Student: The target is acylphosphatase from Bacteroidota: MPTIHLLIKGIVQGVYYRASAKEQADRLHLTGWVRNTPEGYVEITATGEAAALDKFIAWCRQGPSRAIVSEVESRPLPETRFEDFAIRRG

The starting nanobody is: EVQLVESGGGLVQPGRSLTLSCAASGFTDDNYPAGWYRQAPGKQRELVAAIYLGRTFYADSVKGRFTISRDNAKNSIYLQMNSLRPEDTALYYCARKDVSGGVTYAVWGQGTQVTVSS

Folding the sequences together gives this model.
């Protein structure tokens, strides 16, 4: 199963983005993690079916209602397996 | 229902400044973000600046030159544009998110034209 890296820019911290992303990832059966970066962005690594990852990226471009997403940068990573989708603090 | 009206656009020389204003008629909720977008002819609309509860975001092309602010008492947001360049020429829109029937959508103004040329 493919693994991707996402960097989400905009007003994306302090707007429930990480919790909302975990909720979406769990619904799509994705594993990985989400964190806030020191630069004010949200960073995600996600592993799952390619179609589910496409849906997840589309959601990330919208974000939760209080976010303004300016840009979502996506790149592939070497396949990595995770046991769940976790919110990370660092 | 909310309507947004932009003003302050015009024709200016490079290096000059403009202040755009966006006034909302009707109720607005500052628990939702607002922003300024711009669209040049033949290009996609891009986010220029956004504000939510005092936090701001700026596109890289305008950082250090543009400042967004919000005055809740006047139901308005502003965009101070300094050191204007020809590349800033565009139709500028303000927008805010709103929720109706559980769906989030943007409310847009009609736009105000900014033209930077000699």
């Amino acid at each position: 199963m493919p693994t991707i890296h996402l960097l989400i820019k905009g007003i994306v911290q302090g707007v429930y983005y990480r919790a909302s992303a975990k909720e979406q990832a769990d619904r799509l059966h994705l594993t990985g993690w989400v964190r806030n970066t020191p630069e004010g962005y949200v960073e995600i690594t996600a592993t799952g079916e390619a179609a589910a990852l496409d849906k997840f990226i589309a959601w990330c471009r919208q974000g939760p209602s209080r976010a303004i997403v300016s840009e979502v940068e996506s790149r592939p990573l070497p396949e990595t397996r995770f046991e769940d989708f976790a919110i990370r603090r660092g | 229902e909310v309507q947004l009206v932009e003003s302050g656009g015009g024709l200016v020389q490079p290096g000059r400044s403009l202040t755009l204003s966006c006034a909302a008629s009707g109720f607005t909720d500052d628990n939702y973000p607002a922003g300024w977008y711009r669209q040049a002819p033949g290009k996609q609309r891009e986010l220029v600046a956004a504000i939510y509860l005092g936090r701001t975001f700026y596109a890289d092309s305008v950082k250090g030159r543009f400042t967004i602010s919000r005055d809740n008492a006047k139901n308005s947001i502003y965009l101070q544009m300094n050191s204007l360049r020809p590349e800033d020429t565009a139709l500028y829109y303000c927008a805010r998110k709103d929720v109706s029937g559980g769906v989030t959508y943007a409310v847009w103004g009609q736009g105000t034209q900014v033209t930077v040329s000699s």

Every structure and binding outcome here comes from computation rather than experiment.

The binder's Y32 rests on target S65 and R66, and its P33 on target R66 and I68. How would binding shift with Y32L and P33L?

Tutor: It would likely weaken sharply. No reliable binding pose emerges, so contacts cannot show which swap is responsible.

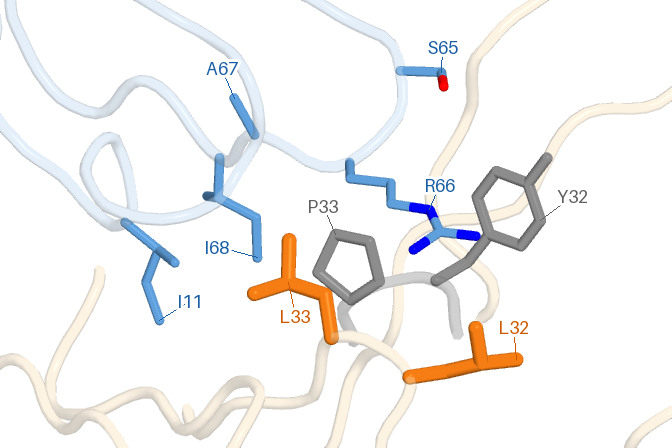
Binder swaps P33L and Y32L near target S65, R66 and I68, with old side chains gray, new ones orange and target residues blue. Throughout, dashed lines are the polar contacts of just the one model drawn; only those that persist from model to model count as bonds in the text.

Student: Should P33Q, A50I, T56V and K97T go into affinity maturation? Besides the proline's contacts, binder A50 meets target I11 and I68, binder T56 grazes I11, and binder K97 hydrogen-bonds to the target backbone at P64 and A67.

Tutor: No; they are predicted to undermine binding badly, leaving the mutant's placement uncertain. Threonine may be too short for lysine's bonds, but no swap is isolated.

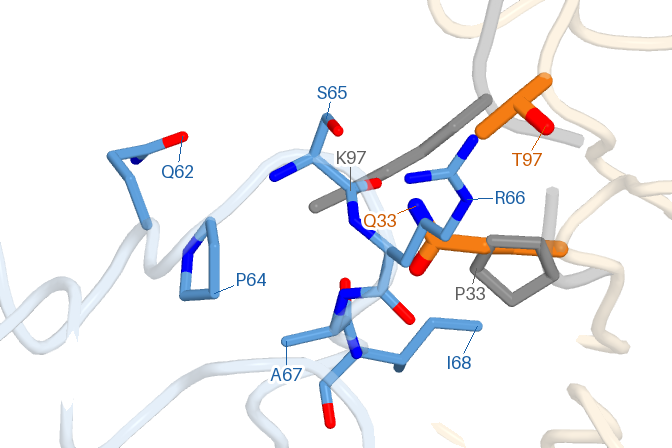
Binder swaps P33Q and K97T, overlaid on the earlier pose, beside target P64, R66, A67 and I68.

Student: How would you describe the impact of P33A with F57Y? The binder's F57, in CDR2, lies against target K9, G10 and S70.

Tutor: Negative, most likely. Without a trustworthy pose, the effect of tyrosine's added hydroxyl stays unclear.

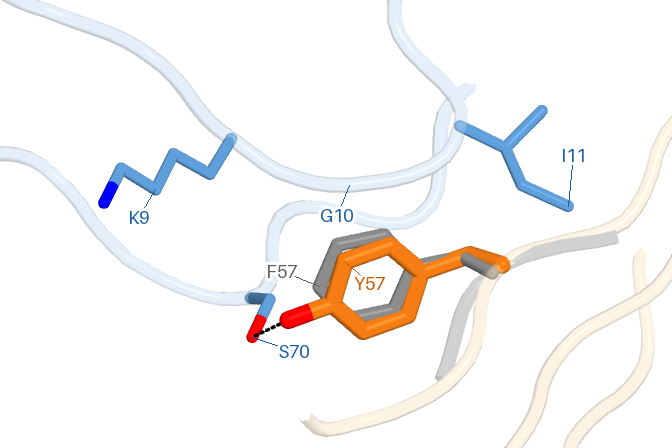
Binder swap F57Y beside target K9, G10, I11 and S70.

Student: How would binding shift with P33A alone, removing the ring that sits on target R66 and I68?

Tutor: It would likely weaken, again with no dependable pose. The proline itself therefore seems to matter, perhaps because it both supplies a nonpolar surface and stiffens CDR1.

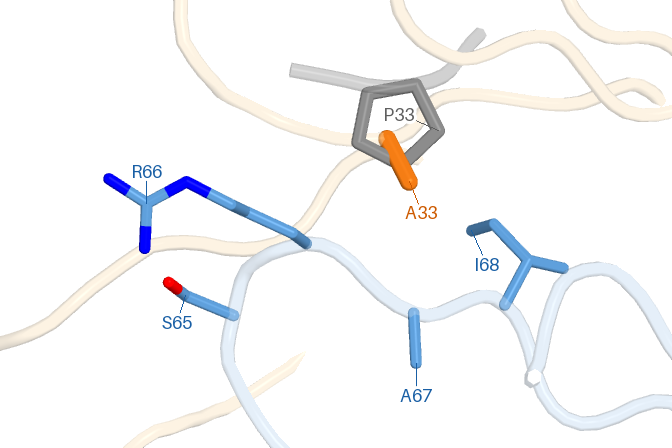
Binder swap P33A beside target R66 and I68.

Student: Should N31G and Y52L go in? Binder N31 hydrogen-bonds through its backbone to target R66. Binder Y52 lies against target I11, V15 and R66, and also hydrogen-bonds to that arginine.

Tutor: Yes; they are predicted to boost binding, and this becomes the working design. Glycine keeps the backbone bond, which needs no side chain. Leucine retains only target I11, and binder R55 loses its bond to target G14. These thinner contacts do not explain the gain.

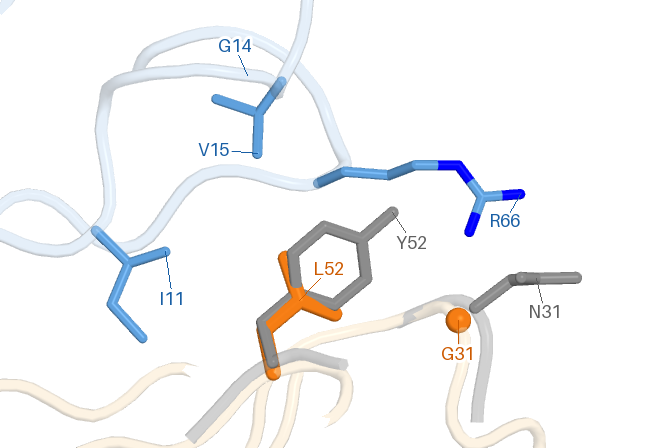
Binder swaps Y52L and N31G near target I11, V15 and R66.

Student: What is the impact of A34V, L52N, R55H and F57R? In that order, the old residues brush target I68, rest on I11, bond to the Q13 backbone, and cover G10 and S70.

Tutor: Strongly negative, most likely, with no convincing pose. Putting polar groups in place of the binder's leucine and phenylalanine may spoil their packing, though any of the swaps could contribute.

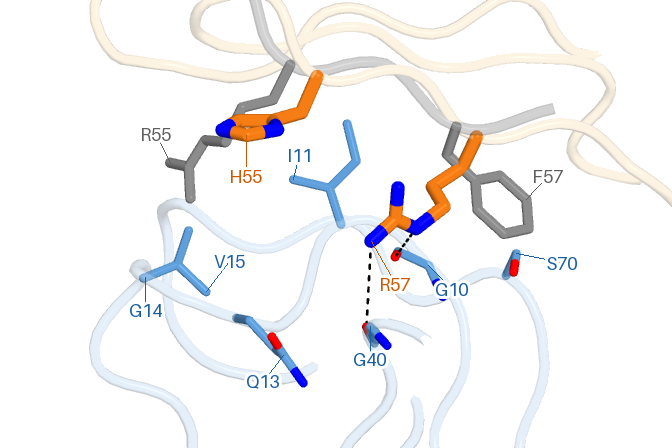
Binder swaps F57R and R55H near target G10, I11, Q13 and S70.

Student: How would binding shift with P33W, A34L, K97I and T104N? Binder P33 meets target R66 and I68, and binder A34 skims I68. In CDR3, K97 bonds to the target backbone at Q62, P64 and A67, while T104 touches target S65.

Tutor: It would likely weaken greatly, and the complex cannot be placed reliably. Tryptophan may crowd the proline's site, and an isoleucine side chain cannot donate hydrogen bonds.

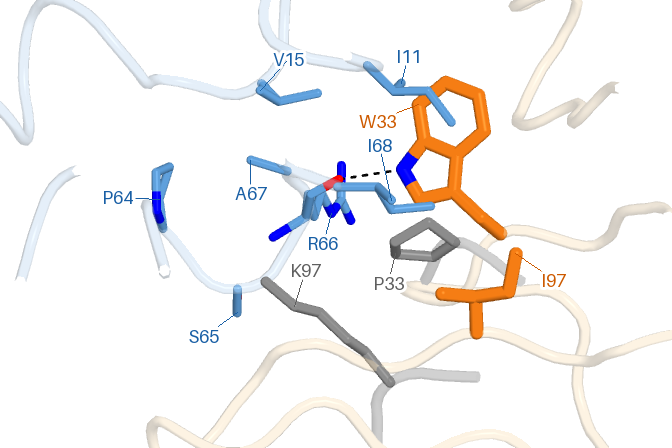
Binder swaps K97I and P33W near target P64, R66, A67 and I68.

Student: Should P33W and T104Y go in, putting aromatics at those contacts with target R66, I68 and S65?

Tutor: No; predicted binding falls steeply, with no settled pose even though binder K97 remains. Excess bulk at either position is a plausible cause.

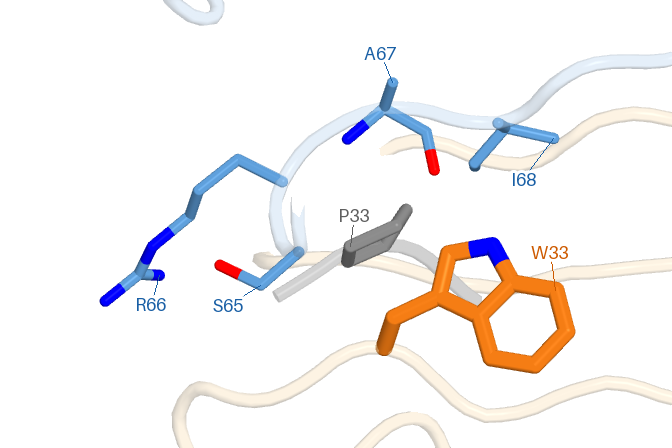
Binder swap P33W beside target S65, R66 and I68.

Student: How would you describe the impact of Y32N, replacing the binder ring that leans on target S65 and R66?

Tutor: Negative, most likely. Asparagine makes no lasting target contact, although binder F57 picks up target I11. The small amide probably cannot reach the loop that tyrosine covers.

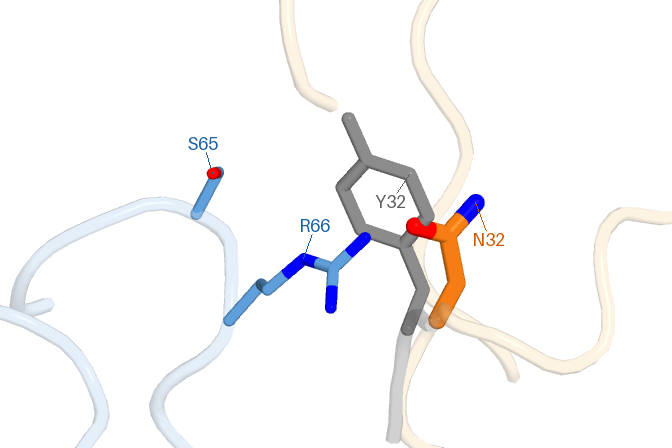
Binder swap Y32N beside target S65 and R66.

Student: How would binding shift with R55I and D98N? Binder R55 bonds to the backbone of target Q13, while binder D98 has no stable contact.

Tutor: It would probably strengthen, so both join the working design. The isoleucine just grazes target I11, and the asparagine has no steady partner. Binder F57 gains target K9, while binder K97 trades its bonds to target Q62 and P64 for one to S65. The contacts offer no clear explanation, and neither swap can be credited alone.

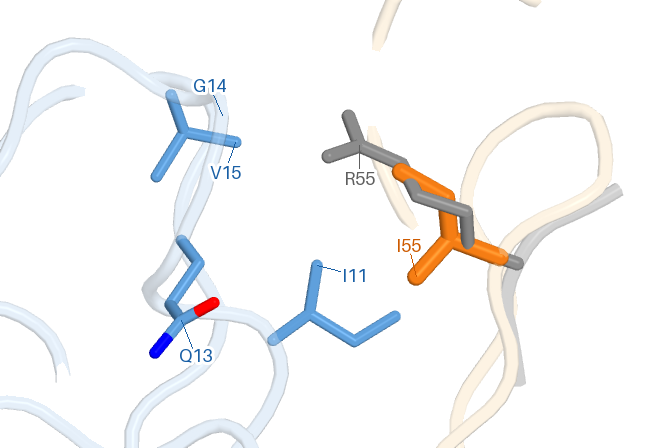
Binder swap R55I near target I11, Q13 and G14.

Student: Should A34M, L53D, G54D and T104I go in? Binder A34 skims target I68, binder L53 and G54 make no steady contact, and binder T104 sits on target S65.

Tutor: Yes; modelled binding improves, and all four are carried forward. Binder D53 forms a salt bridge with target R66, and binder I104 spans target P64 and S65. The methionine still only skims I68, and binder D54 finds no partner. Binder K97 returns to its earlier bonds, while binder Y32 loses R66. Charge pairing and nonpolar packing against the target's proline are both plausible contributors.

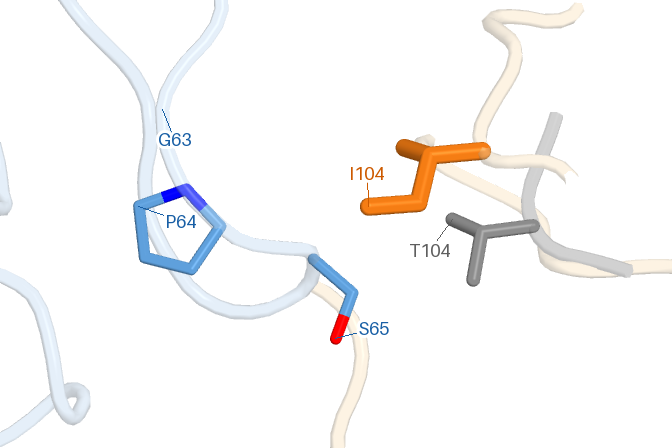
Binder swap T104I beside target G63, P64 and S65.

Student: What is the impact of restoring starting residues through M34A, L52Y, D53L and I104T? Binder L52 now touches target I11 and R66, and the others sit as you just described.

Tutor: Negative, most likely. Tyrosine adds target V15 and alanine still brushes I68, but the salt bridge disappears and threonine does not pack against target P64. Those losses may outweigh the larger ring's contact, though the swaps are not separated.

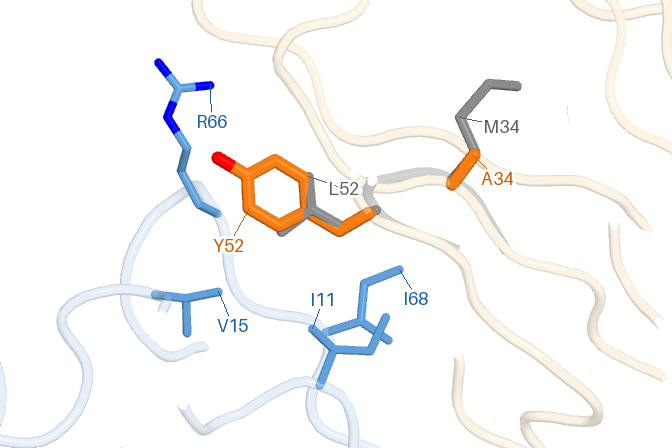
Binder swaps L52Y and M34A near target I11, V15, R66 and I68.

Student: How would binding shift with Y32L, A50P, D53S and I55P? The old residues respectively touch target S65, meet I11 and I68, pair with R66, and rest on I11.

Tutor: It would likely weaken severely, and no credible pose appears. Prolines remove backbone hydrogen-bond donors and could distort CDR2, while serine lacks the charge for a salt bridge.

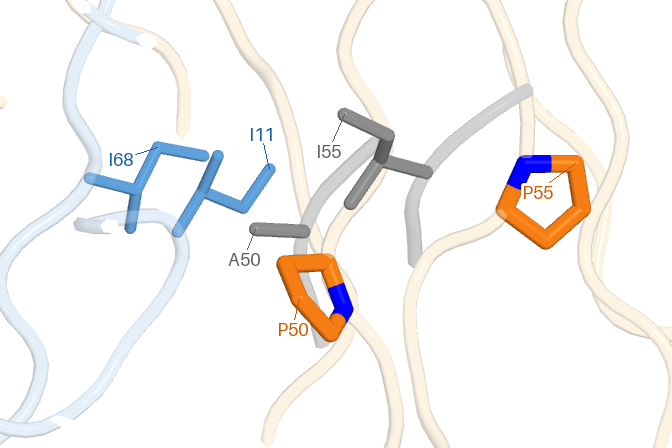
Binder swaps A50P and I55P near target I11 and I68.

Student: Should I55F go in, enlarging the binder side chain against target I11?

Tutor: No; it is expected to undermine binding. Phenylalanine still meets I11, so the contacts do not explain the drop. Perhaps a branched aliphatic group fits there better than a flat ring.

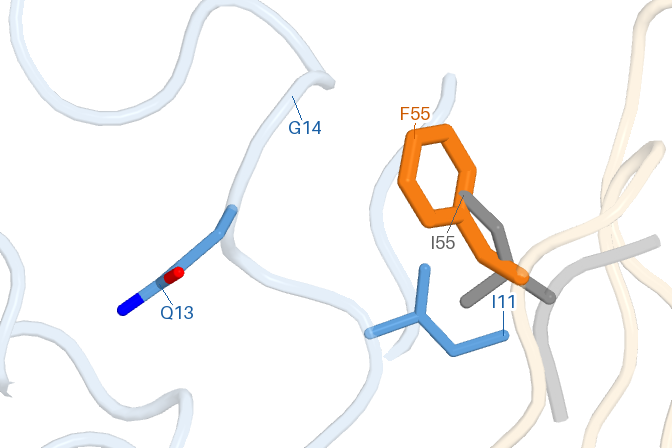
Binder swap I55F near target I11, Q13 and G14.

Student: How would you describe the impact of A106L? This CDR3 alanine has no consistent target contact.

Tutor: Positive, most likely, and it enters the working design. Leucine only brushes target I68, but binder I104 gains packing and a backbone hydrogen bond with target Q62. Binder F57 and K97 lose packing against target I11 and A67, respectively. The benefit may be indirect, with leucine settling CDR3 against the target.

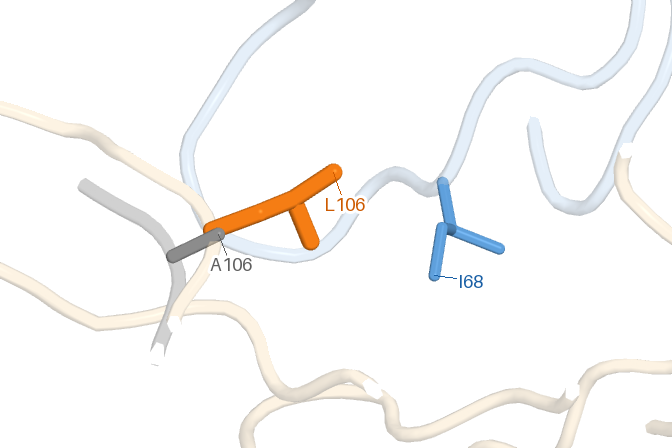
Binder swap A106L beside target I68.

Student: How would binding shift with K97V and I104V? Binder K97 bonds to the target backbone at Q62, P64 and A67. Binder I104 covers target Q62, P64 and S65, with that backbone bond to Q62.

Tutor: It would likely weaken. Binder V97 lies against target S65 and I68, and binder V104 keeps Q62 and S65, but those hydrogen bonds and the P64 contact vanish. Nonpolar packing probably cannot replace lysine's bonds to backbone carbonyls, though shortening the isoleucine may also cost something.

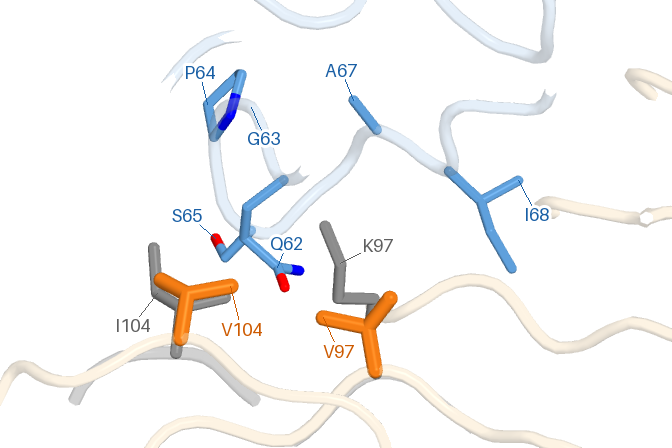
Binder swaps K97V and I104V near target Q62, P64, S65, A67 and I68.

Student: Which design comes out best overall?

Tutor: The one carrying N31G, A34M, Y52L, L53D, G54D, R55I, D98N, T104I and A106L. It is predicted to bind far better than the start, with a confidently modelled interface.

Its sequence is: EVQLVESGGGLVQPGRSLTLSCAASGFTDDGYPMGWYRQAPGKQRELVAAILDDITFYADSVKGRFTISRDNAKNSIYLQMNSLRPEDTALYYCARKNVSGGVIYLVWGQGTQVTVSS

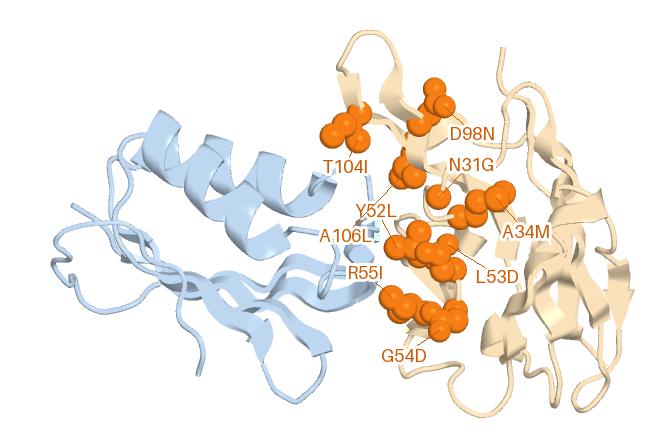
The whole final complex, with the target pale blue, the binder pale orange and side chains that differ from the start as orange spheres.

Student: What does this target want from a binder?

Tutor: The predictions favor a grip on the target's Q62 to I68 stretch. Binder P33 and Y32 provide ring packing there, and single swaps support keeping each. Binder G31 bonds to target R66 through its backbone. Grouped swaps suggest an acid at binder position 53 for that same arginine, lysine at 97 for the target backbone, and isoleucine at 104 for target P64. Leucine at binder position 106 helps as a single swap.

Over the target's strand residues G10, I11, I68 and S70, the predictions favor a nonpolar face, formed by binder L47, A50, L52, I55 and F57. They argue against replacing binder P33, putting asparagine at 32 or putting phenylalanine at 55. With less certainty about the individual swaps, they also disfavor removing binder K97 and bringing prolines or several polar residues into the packing face of CDR2.